Sequence changes in a minibinder against a ubiquitin Mut7-C domain-containing protein

The target was a ubiquitin Mut7-C domain-containing protein from Hyphomicrobiales, or possibly one domain of it.

Target sequence: MLRVLTDFNARTQDDLCFILKYGGVDLNTRVDELGLSKGDKVILYPDEEDFEVIAILDKRYVDVLGELAWVGIPEWSTIVRK

Starting binder: GKYILINENVLQLGEGRYAFLFPEIDSNGKPPIFTAVIVENPSPEELEKLLKEVKKLRKIARKQLRKFVDELLQ

Every structure and binding outcome described here was computed rather than measured.

1. In this model, changing E to N at position 8 and L to I at position 11 appeared to improve binding. Binder loop residue 8, previously without a stable partner, hydrogen-bonded to target D7, plausibly because an amide suits an acidic neighbour better than another acid does. Binder strand residue 11 shifted from target V64 to L65. Neither change was tested alone, and this mutant became the parent.

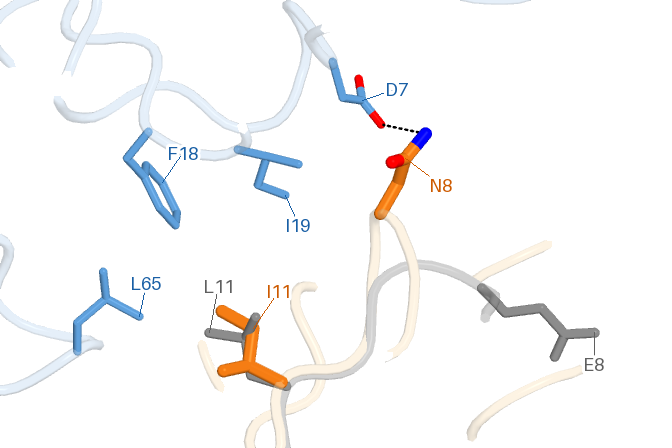
E to N at position 8 and L to I at position 11, with old side chains gray, new ones orange and target D7, F18, I19 and L65 blue. Dashes in these pictures mark polar contacts in a single prediction; the text counts only contacts that most of the models share.

2. With A to L at position 36 and R to F at position 66, predicted binding worsened greatly. Binder helix residue 66 lost its salt bridge to target E49, which an aromatic ring cannot replace. The bulkier binder L36 still met target V64 but may have crowded binder F34, which lost that contact.

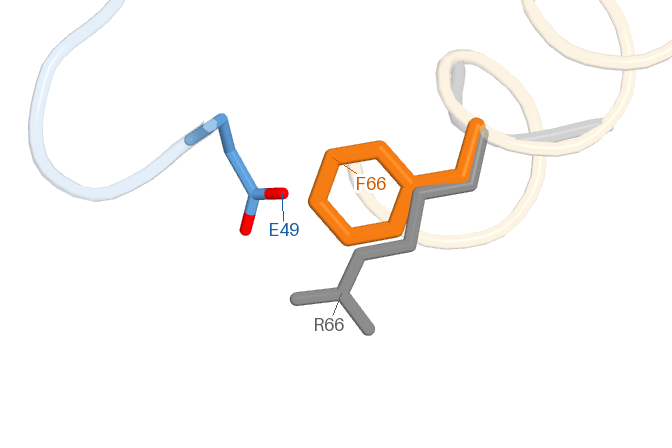
R to F at position 66, with target E49.

3. The likely effect of Y to L at position 3 and R to A at position 62 was much weaker predicted binding. Binder L3 still lay against target L65 and E67 but lacked tyrosine's hydrogen bond to N28. Alanine in the binder helix gave up the salt bridges to target E48 and E49, probably leaving that acidic loop less well matched.

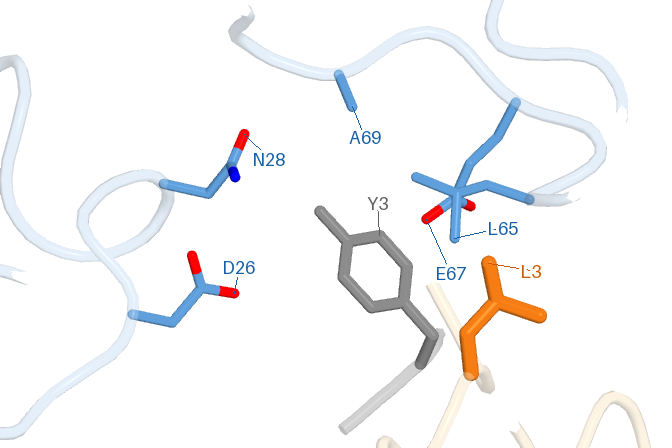
Y to L at position 3, with target N28, L65 and E67.

4. Two changes were made: P to A at position 32 and D to E at position 70. Predicted binding was about the same, and the parent was kept. Binder loop residue 32 loosened from target N9, and helix residue 70 lost its salt bridge to target R81, suggesting that neither contact was essential.

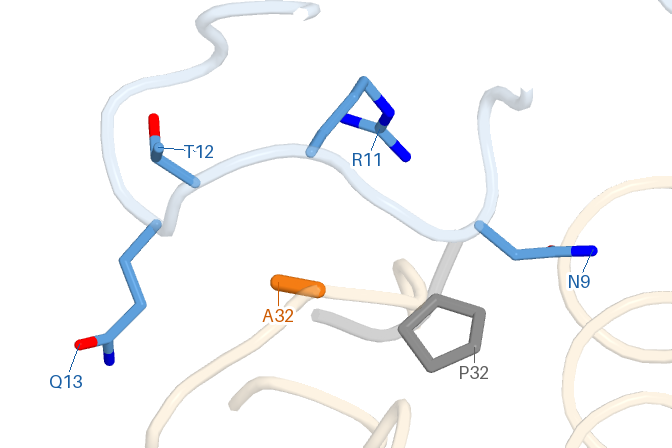
P to A at position 32, with target N9, R11, T12 and Q13.

5. Changing I to T at position 4 and L to D at position 57 strengthened predicted binding, and both changes were carried forward. Neither site, in a strand and the helix respectively, steadily touched the target before or after. Elsewhere, the binder G29 backbone bonded to target R11 and binder P31 met target Q13 and D15, but the contacts offered no direct explanation.

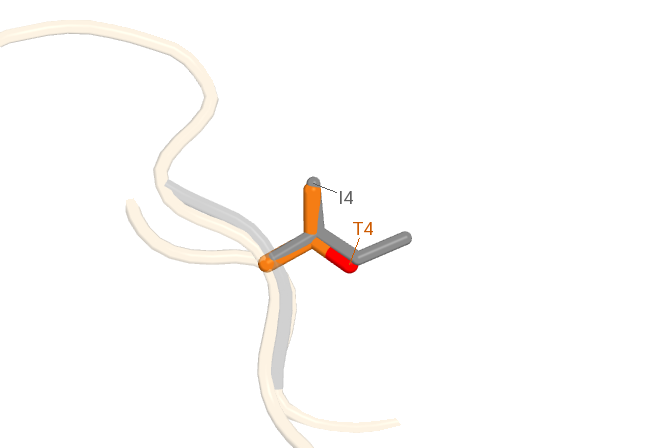
I to T at position 4, with no target residue near enough to draw.

6. The mutant with I to R at position 33, F to A at position 34 and D to N at position 57 was predicted to bind less strongly than the parent. Binder strand residue R33 paired with target D15 but approached the like-charged R11. Binder A34 gained backbone hydrogen bonds while losing the ring's packing against target R11 and F18, a possible cost. Position 57 stayed out of contact.

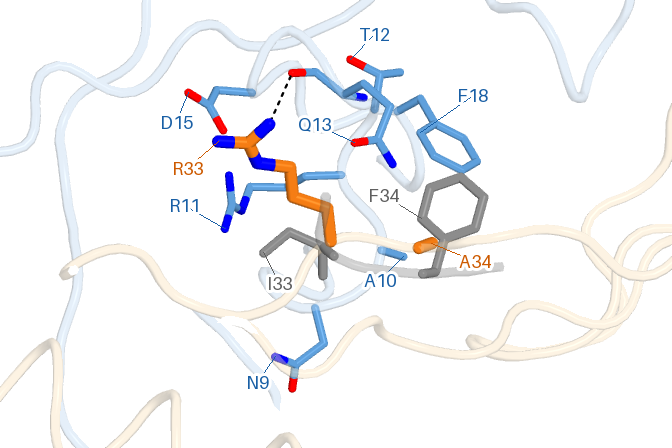
I to R at position 33 and F to A at position 34, with target R11, D15 and F18.

7. In this model, R to M at position 62 and L to Q at position 73 left binding no better or worse, and the parent stood. In the binder helix, M62 traded salt bridges for packing against target E49, while Q73 traded packing against target I79, V80 and R81 for a hydrogen bond to R81. The new contacts may have offset the losses.

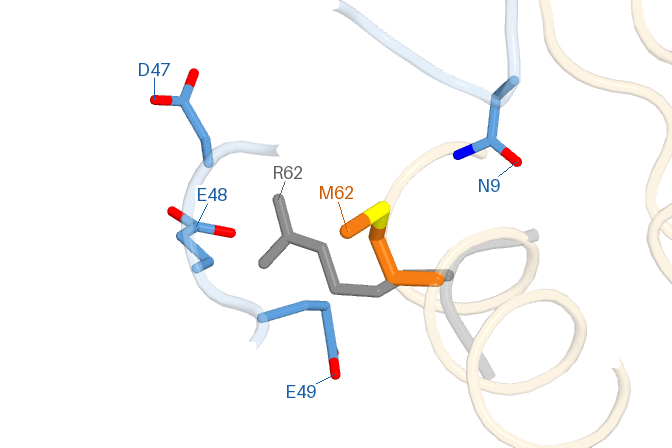
R to M at position 62, with target D47, E48 and E49.

8. With V to I at position 10 and I to R at position 33, predicted binding held, and neither change was kept. Binder strand residue 10 remained off the interface. Binder R33 again formed a salt bridge with target D15 close to target R11, so attraction and repulsion may have cancelled.

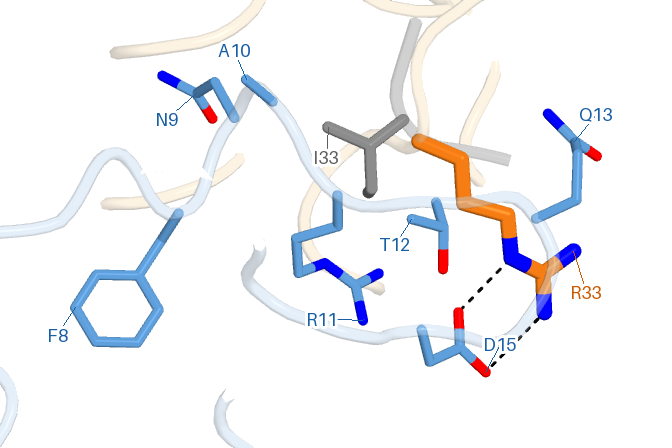
I to R at position 33, with target R11, T12, Q13 and D15.

9. The effect of I to N at position 11 and A to G at position 36 was much weaker predicted binding. These binder strand residues had rested against target L65 and V64, respectively, and both lost that packing. A polar amide and a residue with no side chain probably covered this hydrophobic patch poorly.

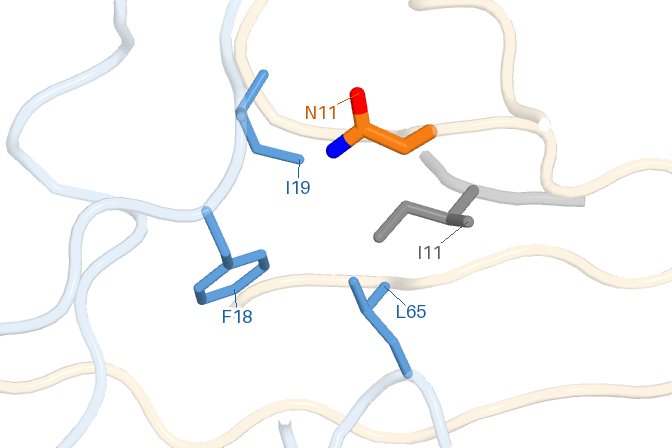
I to N at position 11, with target F18, I19 and L65.

10. The binder was changed from F to A at position 34 and from L to I at position 47. The predicted outcome was a decline. Binder A34 still touched target A10 and F18, but a backbone hydrogen bond replaced its packing against R11. Binder helix residue 47 had no stable contact in either form, making the missing ring the likelier cause.

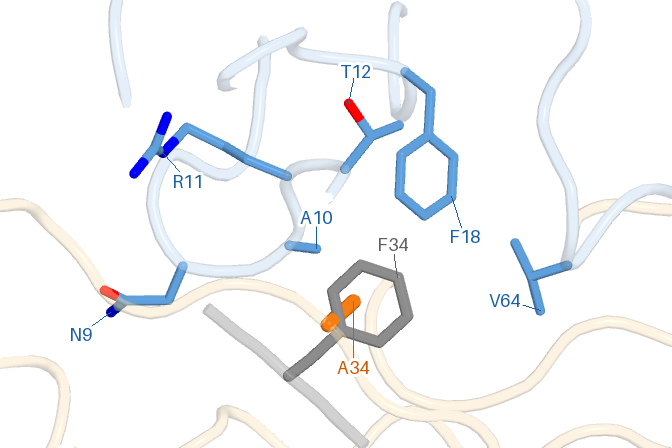
F to A at position 34, with target A10, R11 and F18.

11. Changing F to A at position 34 and E to K at position 71 weakened modelled binding. Binder A34 bonded to the target R11 backbone but packed only against A10, leaving F18. The charge reversal in the binder helix lay outside the interface, so the lost aromatic packing was again a plausible cause.

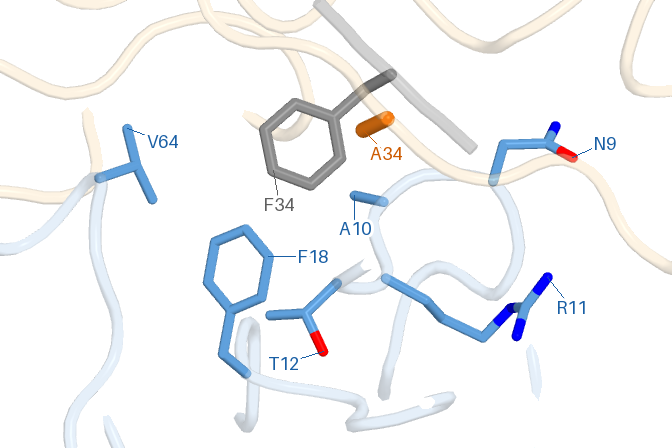
F to A at position 34, with target A10, R11, F18 and V64.

12. The mutant with L to M at position 5 and L to V at position 13 seemed, as modelled, to bind less strongly than the parent. Binder strand residue 5 stayed against target I19 but exchanged target D26 for F18. Binder residue 13 only grazed the target in either form. These shifts did not clearly explain the decline.

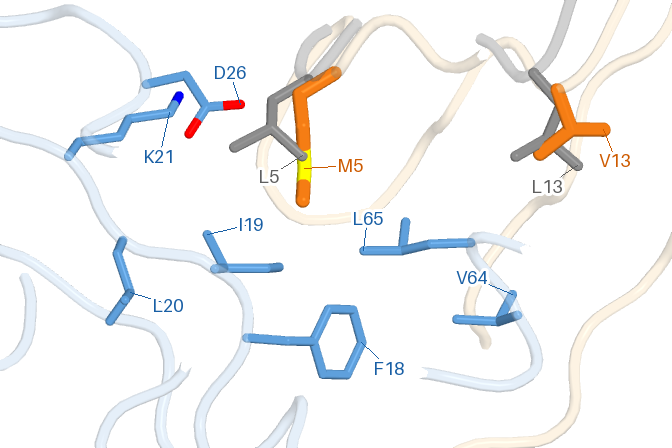
L to M at position 5 and L to V at position 13, with target F18, I19, D26 and V64.

13. In this model, L to A at position 65 and L to F at position 72 appeared to make binding far worse. Shortening binder helix residue 65 removed its packing against target F8 and F51. Binder F72 retained target W76 and I79 and added S77, so the uncovered aromatic patch seemed the likelier cause, although a poor fit of the larger ring was not excluded.

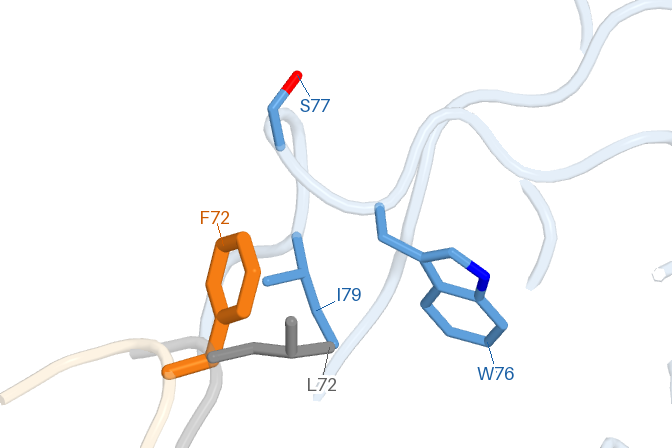
L to F at position 72, with target W76, S77 and I79.

14. With L to T at position 5, A to S at position 19 and L to A at position 21, predicted binding worsened sharply. In the binder's strands, residue 5 lost target I19 and D26, residue 21 lost target F18, and residue 19 still only brushed target V64. The smaller side chains probably buried less hydrophobic surface.

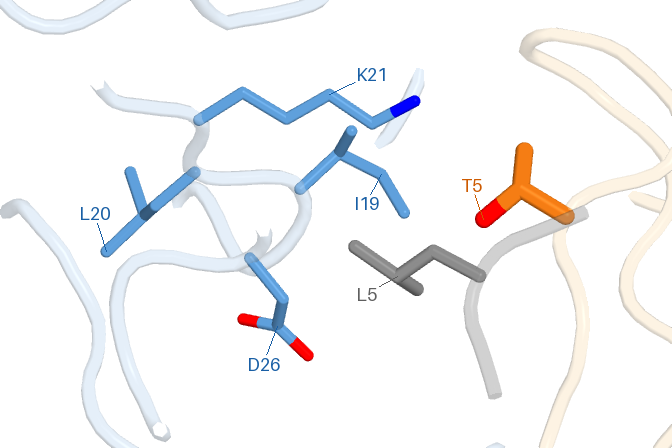
L to T at position 5, with target I19, K21 and D26.

15. The predicted effect of D to Q at position 26 and K to G at position 30 was stronger binding, and this mutant became the parent. Binder Q26 came just within reach of target R11 and D15, while G30 dropped lysine's slight contact with target R11. Binder P31 moved from target Q13 and D15 to R11 and W76. Reduced charge repulsion or a reshaped binder loop may have helped.

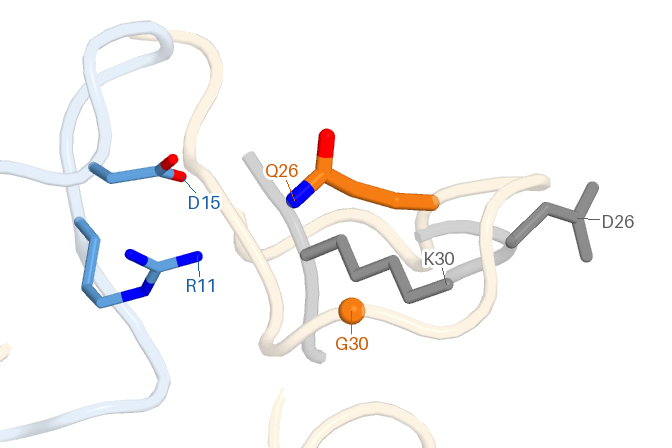
D to Q at position 26 and K to G at position 30, with target R11 and D15.

16. Three changes were made: K to R at position 2, F to A at position 34 and V to I at position 54. The computed outcome was an improvement, and all were kept. Binder loop residue 2, which had only grazed target E67, bonded to it through its backbone, while helix residue 54 stayed out of contact. Binder A34 lost most of the ring's packing but kept target A10 and the backbone bond to R11. Because alanine here had accompanied three declines, the companion changes or the parent's altered loop may have made the difference.

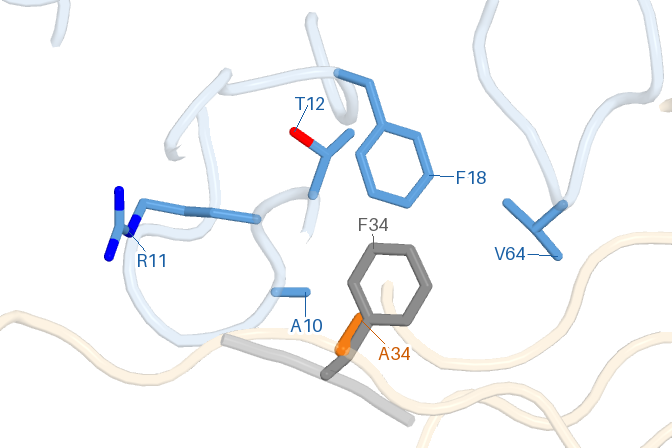
F to A at position 34, with target A10, R11, T12, F18 and V64.

Mutant 16 was the best overall, with a confidently modelled interface and far better predicted binding than the starting binder.

Final binder: GRYTLINNNVIQLGEGRYAFLFPEIQSNGGPPIATAVIVENPSPEELEKLLKEIKKDRKIARKQLRKFVDELLQ

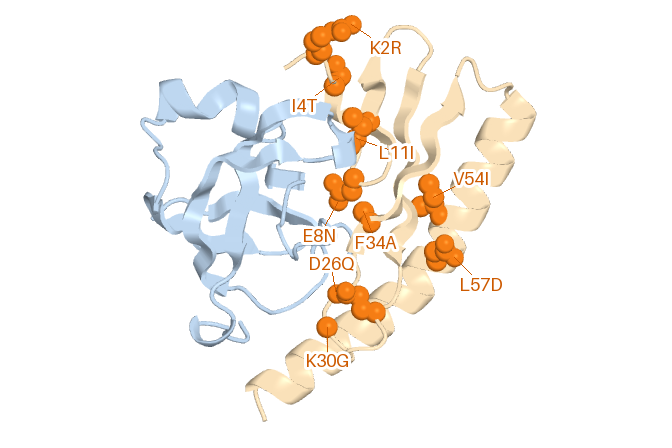
The final complex, with the target pale blue, the binder pale orange and side chains that differ from the start as orange spheres.

Although no change was tested alone, the predictions favored hydrophobic cover: binder L5 and L21 against target I19 and F18, binder I11 and A36 against target L65 and V64, and binder L65 against target F8 and F51. Binder F68, V69 and L72 extended this cover to target W76 and I79. Around it, the predictions favored hydrogen-bonding side chains at binder positions 3 and 8, and arginines at 62 and 66 facing the target's acidic E48 and E49, though methionine at 62 was tolerated. Near target R11, they favored neutral binder loop residues and backbone hydrogen bonds, with the need for a ring at position 34 apparently depending on context. They disfavored mutants that shrank the central hydrophobic side chains, made them polar, or placed alanine at 62 or phenylalanine at 66.